The target is a DUF721 domain-containing protein from an Armatimonadota bacterium, or possibly one domain of it. Its site combines helical surfaces with adjoining loops, and the binder is an antibody Fv.

Target sequence: MKRIHDLLSGVFEDQDVLKAVRAQIVMKNWSQIVGDMVATHSEPDRYDRGTLWIAATGTAWAQEIRMQEELILNRLNEAADEPNLFEKIRVGVRKTRR

Starting design: VH: QVQLQQSGAELVRPGTSVKISCKASGYTYTDYWIGWVKQRPGHGLEWIGDIVMDDGKTNYNEKFKGKATLTADTSSSTAYMQLSSLTSEDSAVYFCATWRGGTSYWGQGTTLTVSS VL: DIQMTQSSSSFSVSLGDRTTITCKASEDVNALLAWFQQKPGNAPRLLISGFGKLQTGVPSRFSGSGSGKDYTLSITSLQTEDVATYYCQQRFNKPRTFGGGTKLEIK

This is the structural model for those sequences.
């Protein structure tokens, strides 16, 4: 098996799947990682290849979360114990799901 | 299966330097930490620092800054720790360890004896 | 730096008993707290990772709990192979500090 290039050419979906699985574990612990105030006003939506989409309950909170991007990314990667699992956030305003 | 193999025991004189290696195998990518831990009898475990295998970025416990230097060779999946200006206080077992998604793999340990 | 305190350095415990080992952090570590078992001559073995997650191959009689600054490792039915030293480690910040260790002995 070629090293990383084999993984990219034939099985790069497996690496993306493994990253998504690890990200889901961290996302399931959202409130403990980001704290109660942020967690009350947001939820993680999805993860794709380093990008985390976050749904905020209003435009003020969406802007607050964007301003805290570096802090939030650091918290998530420390919780994952993985240096670059989360690379970027994208924040939208969404209706609360039930 | 992930395995960490450390270099063998060292017997050295005070004032010299030593370089301990830690070779990782079984990982499919290089975006992980290798951390280093010191253990002396009666002193428990001390975290020395870590290094990102992929880009070589380091974090040090301030206590070990100036004593330990961490480097990595990504192509051989090998991390190194150099200990300088050795004294008897540096006599210990040194472990390397990885962390990957909430799991941890440890090397077998390297015994360093600093003897005058 | 976050200091980790294991208030008991050793326990003597009977086979089959429940025992708990405690670990207190100087600052909140948000459940990012690991527990290790170490037997003489061996590397530490991860038992419990962050959020109380039991590692594969670790017996279910081990469990981790706690939040904020206060964490516990429980062993519900002590076995002879559980004689070891147990360390907590916070993984919330760097340096990734350890507790002083708790040695578990059989009466």
């Amino acid at each position: 098996m070629k090293r990383i290039h084999d993984l990219l050419s034939g099985v790069f979906e497996d690496q993306d799947v493994l990253k998504a699985v690890r990200a889901q574990i961290v996302m399931k612990n959202w409130s403990q990682i980001v704290g109660d105030m942020v967690a009350t006003h947001s939820e993680p939506d999805r993860y794709d290849r380093g990008t985390l989409w976050i749904a905020a309950t209003g435009t003020a909170w969406a802007q607050e979360i964007r301003m805290q991007e570096e802090l939030i990314l650091n918290r998530l990667n420390e919780a994952a114990d993985e240096p670059n699992l989360f690379e970027k956030i994208r924040v939208g305003v969404r209706k609360t799901r039930r | 299966q992930v395995q960490l193999q450390q270099s063998g025991a060292e017997l050295v004189r005070p004032g010299t330097s030593v370089k301990i290696s830690c070779k990782a195998s079984g990982y499919t990518y290089t975006d992980y930490w290798i951390g280093w831990v010191k253990q002396r009898p009666g002193h428990g475990l001390e975290w020395i620092g870590d290094i990102v295998m992929d880009d070589g970025k380091t974090n040090y416990n301030e206590k070990f800054k100036g004593k330990a230097t961490l480097t990595a060779d990504t192509s051989s999946s090998t991390a190194y720790m150099q200990l300088s200006s050795l004294t008897s206080e540096d006599s210990a077992v040194y472990f390397c360890a990885t962390w990957r998604g909430g799991t941890s793999y440890w090397g077998q340990g390297t015994t360093l004896t600093v003897s005058s | 730096d976050i200091q980790m305190t294991q208030s008991s350095s050793s326990f003597s415990v009977s086979l089959g008993d429940r025992t708990t080992i405690t670990c207190k952090a100087s600052e909140d570590v948000n459940a990012l707290l690991a527990w290790f078992q170490q037997k003489p001559g061996n590397a530490p073995r991860l038992l419990i990772s962050g959020f109380g997650k039991l590692q594969t191959g670790v017996p279910s009689r081990f469990s981790g709990s706690g939040s904020g600054k206060d964490y516990t490792l429980s062993i519900t039915s002590l076995q002879t192979e559980d004689v070891a030293t147990y360390y907590c480690q916070q993984r919330f910040n760097k340096p990734r500090t350890f507790g002083g260790g708790t040695k578990l002995e059989i009466k």

The site includes target Gln15, Arg22, Ile25, Asn29, Gln32 and Ile33, plus an acidic stretch from Glu78 to Asn84. Binder residues are marked VH or VL and numbered sequentially along each chain. Every structure here, and every gain, loss or tie, is computed rather than measured. Each variant is built on the incumbent, the best design so far.

Q: VH Tyr29 rests against target Gln15 and hydrogen-bonds to Arg22. Is phenylalanine in its place predicted to be affinity-enhancing, affinity-reducing or affinity-neutral?

A: Affinity-reducing. No reliable bound structure emerges. Phenylalanine lacks the hydroxyl, but this alone does not establish that the hydrogen bond matters.

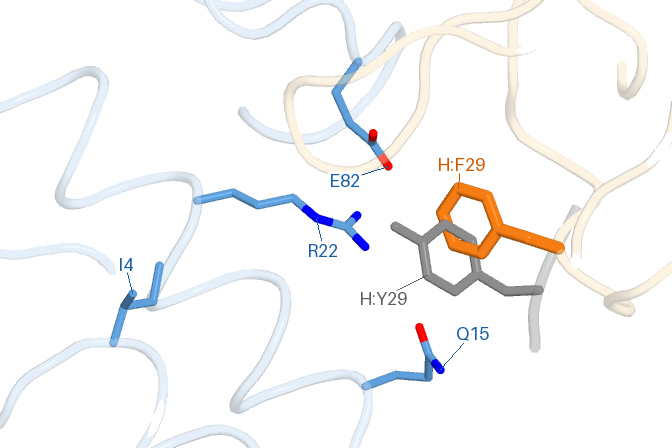
Phenylalanine (orange) in place of VH Tyr29 (gray), with target Gln15, Arg22 and Glu82 in blue. The close-ups each come from a single predicted structure, whose polar contacts are dashed; the discussion ignores those that don't recur across predictions.

Q: VH Trp99 lies against target Asp81. With arginine in its place, is modelled binding stronger or weaker?

A: Neither; about equal. Arginine keeps the contact and adds a salt bridge to Asp81, while the binder shifts and VL Arg91 meets target Glu78. The charge pairing may only repay the loss of the broad ring.

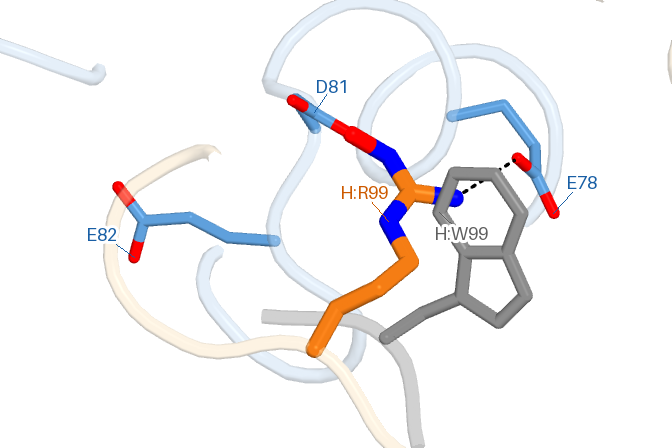
Arginine in place of VH Trp99, with target Glu78, Asp81 and Glu82, the old binder overlaid on the new pose.

Q: Up, down or flat: how does predicted binding move with glutamine in place of VH Tyr29, the partner of target Gln15 and Arg22?

A: Flat. Glutamine only grazes Gln15 and makes no bond to Arg22. The tyrosine's contacts therefore seem dispensable, leaving the phenylalanine result unexplained.

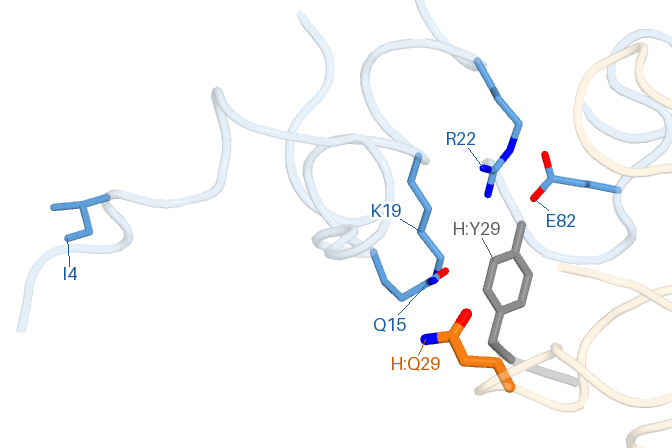
Glutamine in place of VH Tyr29, with target Gln15, Lys19 and Arg22.

Q: VH Gly101, in the third heavy-chain loop, brushes target Arg22, Ala80, Asp81 and Glu82. Does lysine in its place push computed affinity up or down?

A: Down. The variant cannot be placed with confidence. A long, positive side chain may be hard to accommodate so near target Arg22.

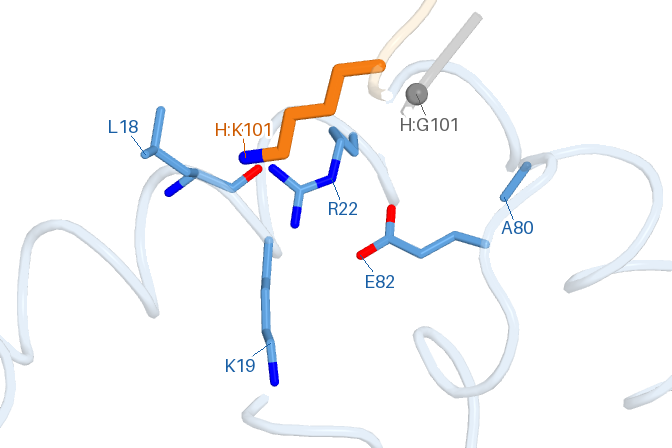
Lysine in place of VH Gly101, overlaid on the earlier pose, with target Arg22, Ala80 and Glu82.

Q: VH Tyr29 contacts target Gln15 and Arg22, and VL Phe92 leans on target Arg75. Is phenylalanine in place of the first, with tyrosine in place of the second, a predicted upgrade?

A: No, a downgrade. There is no dependable structure to inspect. The VH substitution already fares poorly alone, and the VL substitution does not rescue it.

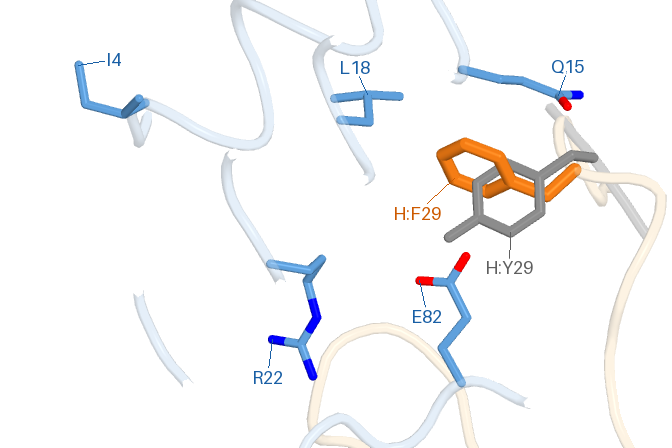
Phenylalanine in place of VH Tyr29, with target Gln15, Leu18 and Arg22.

Q: VH Gly101 skims target Arg22 and Ala80 to Glu82, while VL Phe92 meets target Arg75. Are valine and isoleucine in their respective places expected to increase affinity?

A: No; no change is expected. Valine nestles against target Ile25 and Ala80, with a backbone hydrogen bond to Ala80. Isoleucine leaves Arg75 and scarcely reaches target Glu78. A gain may offset a loss, though neither substitution is tested alone.

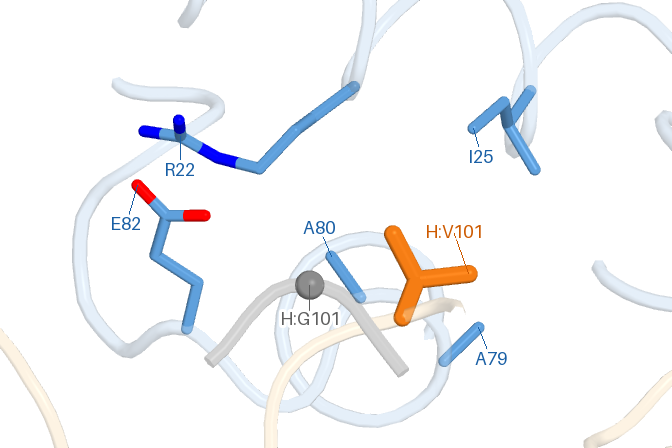
Valine in place of VH Gly101, with target Arg22, Ile25 and Ala80.

Q: Categorise tryptophan in place of VH Tyr29, which touches target Gln15 and Arg22: is it predicted to enhance affinity, reduce it or be neutral?

A: Neutral. Tryptophan finds no lasting contact, and VL Arg96 loses its salt bridge to target Glu78. Apparently neither that bridge nor the tyrosine's contacts are essential.

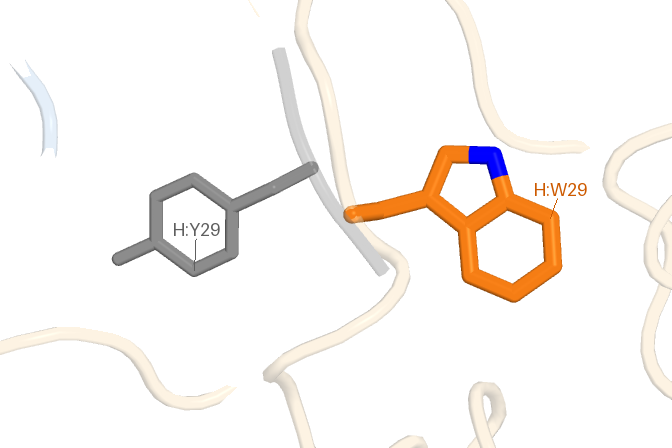
Tryptophan in place of VH Tyr29, the old binder overlaid on the new pose, with no target residue near enough to draw.

Q: VH Tyr32 grazes target Pro83, and VL Phe92 rests on target Arg75. With threonine and leucine in their respective places, is predicted binding stronger or weaker?

A: Weaker. No convincing complex is found. Two aromatic rings disappear together, so the cost cannot be assigned to either.

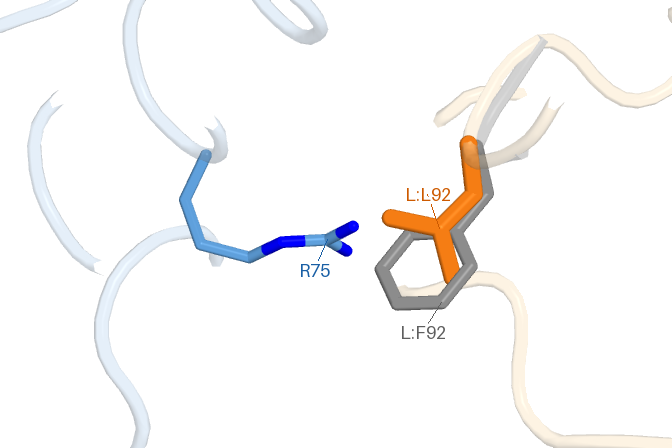
Leucine in place of VL Phe92, overlaid on the earlier pose, with target Arg75.

Q: VL Arg91 forms a salt bridge with target Asp81, and VL Phe92 contacts target Arg75. With tyrosine in place of the first and lysine in place of the second, is modelled binding up, down or flat?

A: Down. The bound arrangement is uncertain. Plausibly, removing a positive partner from Asp81 while adding a positive charge near Arg75 suits neither target residue.

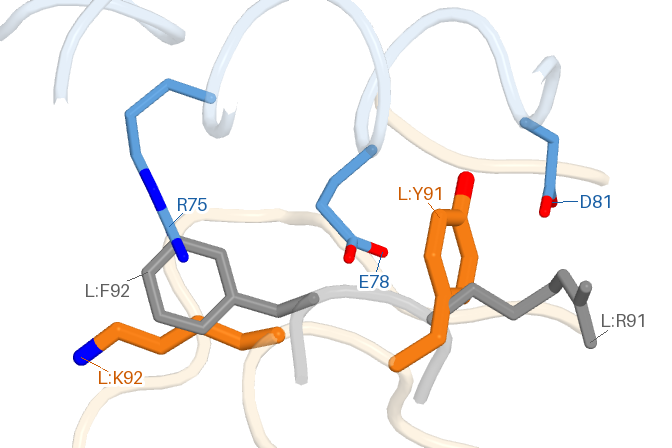
Tyrosine and lysine in place of VL Arg91 and Phe92, overlaid on the earlier pose, with target Arg75, Glu78 and Asp81.

Q: VH Trp33, in the first heavy-chain loop, sits against target Pro83. In your opinion, does tyrosine in its place push predicted affinity up or down?

A: Up, and this variant becomes the incumbent. Tyrosine lies along target Asp81, Glu82 and Pro83, suggesting that the smaller ring fits this loop better. VL Arg96 also trades its salt bridge with target Glu78 for a hydrogen bond to that residue's backbone.

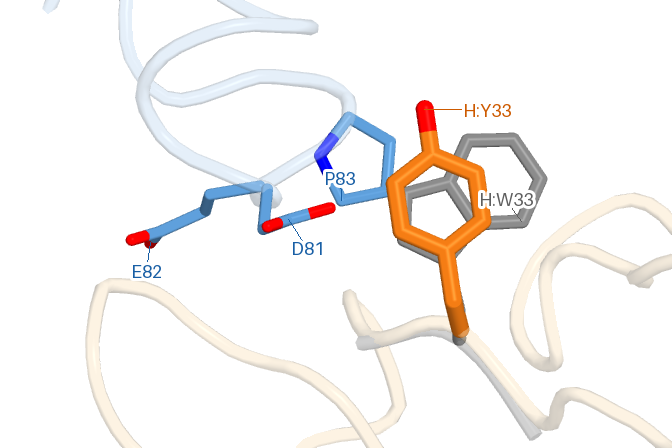
Tyrosine in place of VH Trp33, with target Asp81, Glu82 and Pro83.

Q: In the new incumbent, VH Tyr29 touches and hydrogen-bonds to target Gln15, and VL Asn30 rests on target Gln32. Are aspartate and arginine in their respective places a computed upgrade?

A: Yes, a large upgrade, and both are carried forward. Arginine keeps the contact with Gln32 and adds a hydrogen bond to its backbone, while aspartate has no stable target partner. Arginine's reach may secure this edge of the site, but the two contributions cannot be separated.

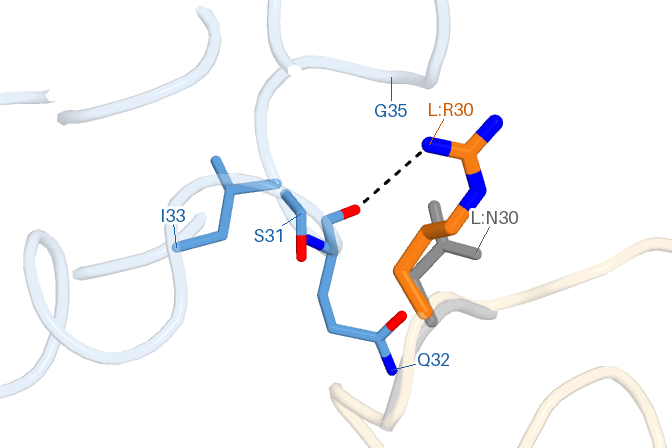
Arginine in place of VL Asn30, with target Ser31, Gln32, Ile33 and Gly35.

Q: VH Trp99 presses on target Asp81, while VL Phe92 now lacks a consistent contact. Are arginine and tyrosine in their respective places expected to increase affinity?

A: No; a large decrease is expected. Arginine forms a salt bridge with Asp81, tyrosine hydrogen-bonds to target Asn74 and Arg75, and VL Arg30 gains bonds, including a salt bridge to target Asp36. However, the binder shifts: VH Tyr33 leaves target Asp81 and Glu82, and VH Val52 leaves target Pro83. The lost packing probably outweighs the new polar contacts.

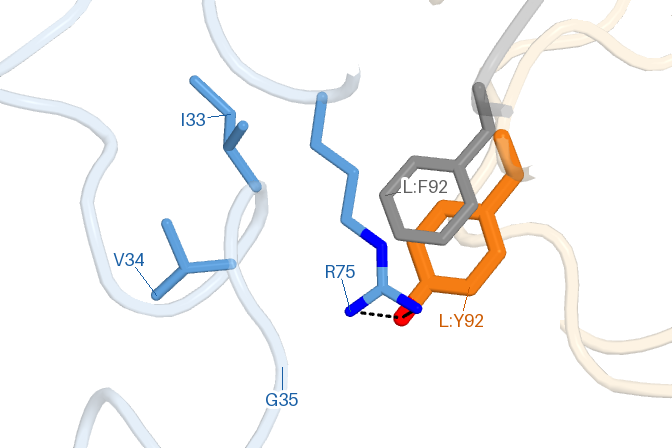
Tyrosine in place of VL Phe92, with target Ile33, Gly35 and Arg75, the old binder overlaid on the new pose.

Q: VH Tyr33 spans target Asp81, Glu82 and Pro83. Categorise the prediction for methionine in its place: affinity-enhancing, affinity-reducing or affinity-neutral?

A: Strongly affinity-reducing. Methionine retains only the Asp81 contact, and a new salt bridge from VH Asp31 to target Lys19 does not compensate. A flexible chain seems a poor replacement for a flat ring against proline.

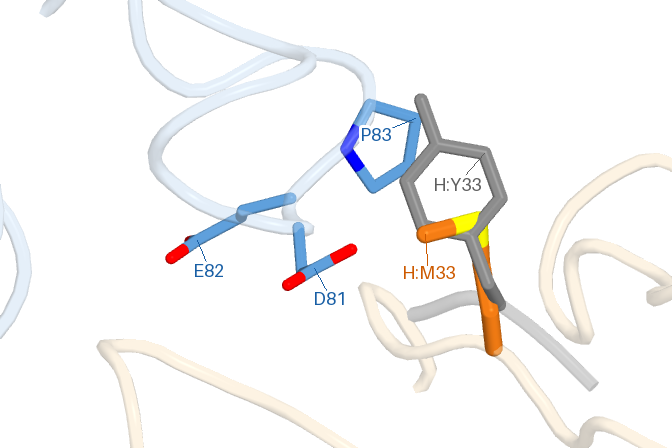
Methionine in place of VH Tyr33, with target Asp81, Glu82 and Pro83.

Q: VL Arg91 pairs with target Asp81, and VL Phe92 has no regular partner. With lysine and tyrosine in their respective places, is computed binding stronger or weaker?

A: Much weaker. Lysine keeps the salt bridge and tyrosine engages target Arg75, but VL Arg30 loses its hydrogen bond to the backbone of target Gln32. That loss, or lysine's different geometry, may matter. Preserving the charge is not enough in this pairing.

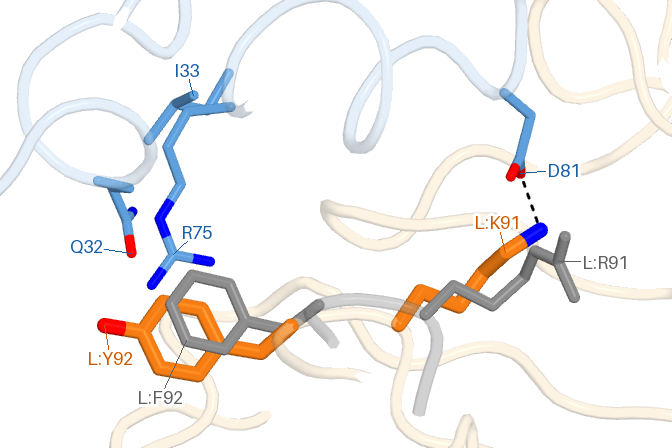
Lysine and tyrosine in place of VL Arg91 and Phe92, with target Gln32, Arg75 and Asp81.

Q: VL Arg96 hydrogen-bonds to the backbone of target Glu78 and forms a salt bridge with Asp81. Up, down or flat: what does leucine in its place do to predicted binding?

A: Sharply down. No trustworthy pose results. Leucine can supply neither interaction, which likely deprives the acidic stretch of an important partner.

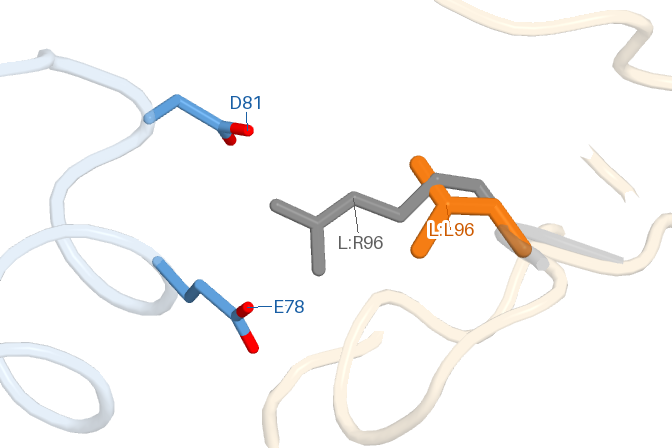
Leucine in place of VL Arg96, overlaid on the earlier pose, with target Glu78 and Asp81.

Q: VH Tyr32 makes only glancing contact with target Pro83. Does threonine in its place, as the sole substitution, push modelled affinity up or down?

A: Far down. The binder has no clear placement, and so light a contact does not explain the drop. The ring may support the shape of the loop carrying VH Tyr33.

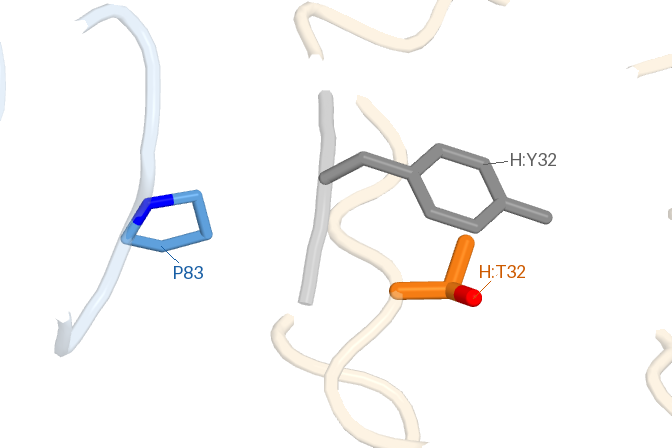
Threonine in place of VH Tyr32, with target Pro83.

Q: VH Arg100 lies against target Glu82 and the like-charged Arg22, and its backbone hydrogen-bonds to that of target Asp81. Is tyrosine in its place a predicted upgrade?

A: No, a large downgrade. Although a possible repulsion is removed, no reliable complex emerges. Arginine's fit beside the acidic loop may be worth more than its nearness to Arg22 costs.

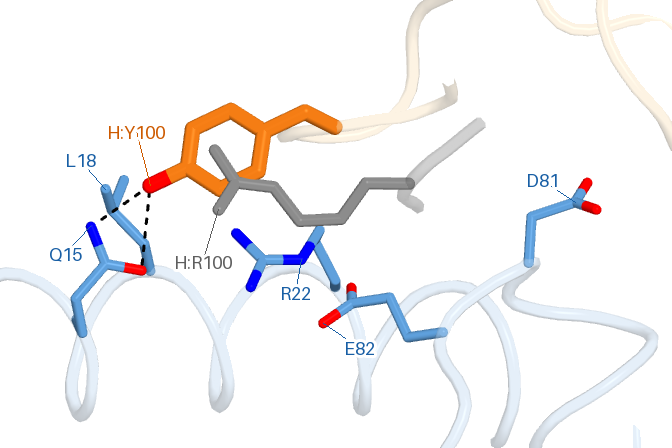
Tyrosine in place of VH Arg100, with target Arg22, Asp81 and Glu82.

The best design overall has tyrosine in place of VH Trp33, aspartate in place of VH Tyr29 and arginine in place of VL Asn30. It is predicted to bind far better than the start, with moderate confidence in the modelled interface.

Final design: VH: QVQLQQSGAELVRPGTSVKISCKASGYTDTDYYIGWVKQRPGHGLEWIGDIVMDDGKTNYNEKFKGKATLTADTSSSTAYMQLSSLTSEDSAVYFCATWRGGTSYWGQGTTLTVSS VL: DIQMTQSSSSFSVSLGDRTTITCKASEDVRALLAWFQQKPGNAPRLLISGFGKLQTGVPSRFSGSGSGKDYTLSITSLQTEDVATYYCQQRFNKPRTFGGGTKLEIK

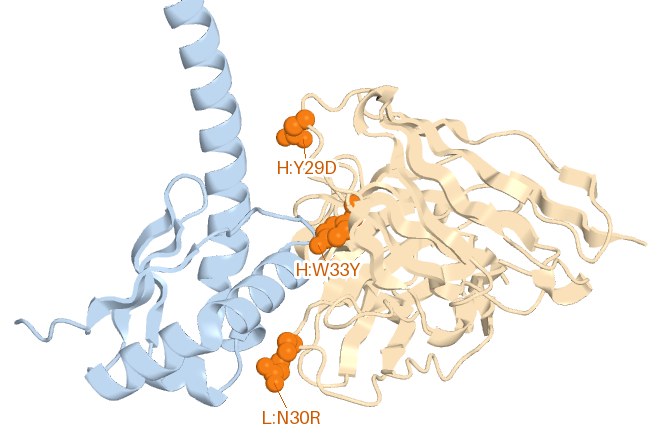
The final complex, with the target pale blue, the binder pale orange and the substituted side chains as orange spheres.

The predictions favor a binder that grips target Glu78 to Pro83 with both packing and positive charge. Tyrosine is preferred to tryptophan or methionine at VH position 33, with VH Val52 and Trp99 lying against the same loop. VL Arg91 and Arg96 pair with target Asp81, while the backbone of VH Arg100 to Gly102 bonds to target Ala80 and Asp81. On the neighbouring helix, VL Phe51 covers target Asn29 and Ile33, and VL Arg30, favored together with VH Asp29, reaches the backbone of target Gln32.

The predictions argue against leucine at VL 96, tyrosine at VH 100, lysine at VH 101 and threonine at VH 32. VH position 29 seems to need no target contact, although phenylalanine fares poorly there, and no variant that replaces VL Phe92 comes out ahead. Extra salt bridges do not appear to pay when packing against the target's acidic loop is lost.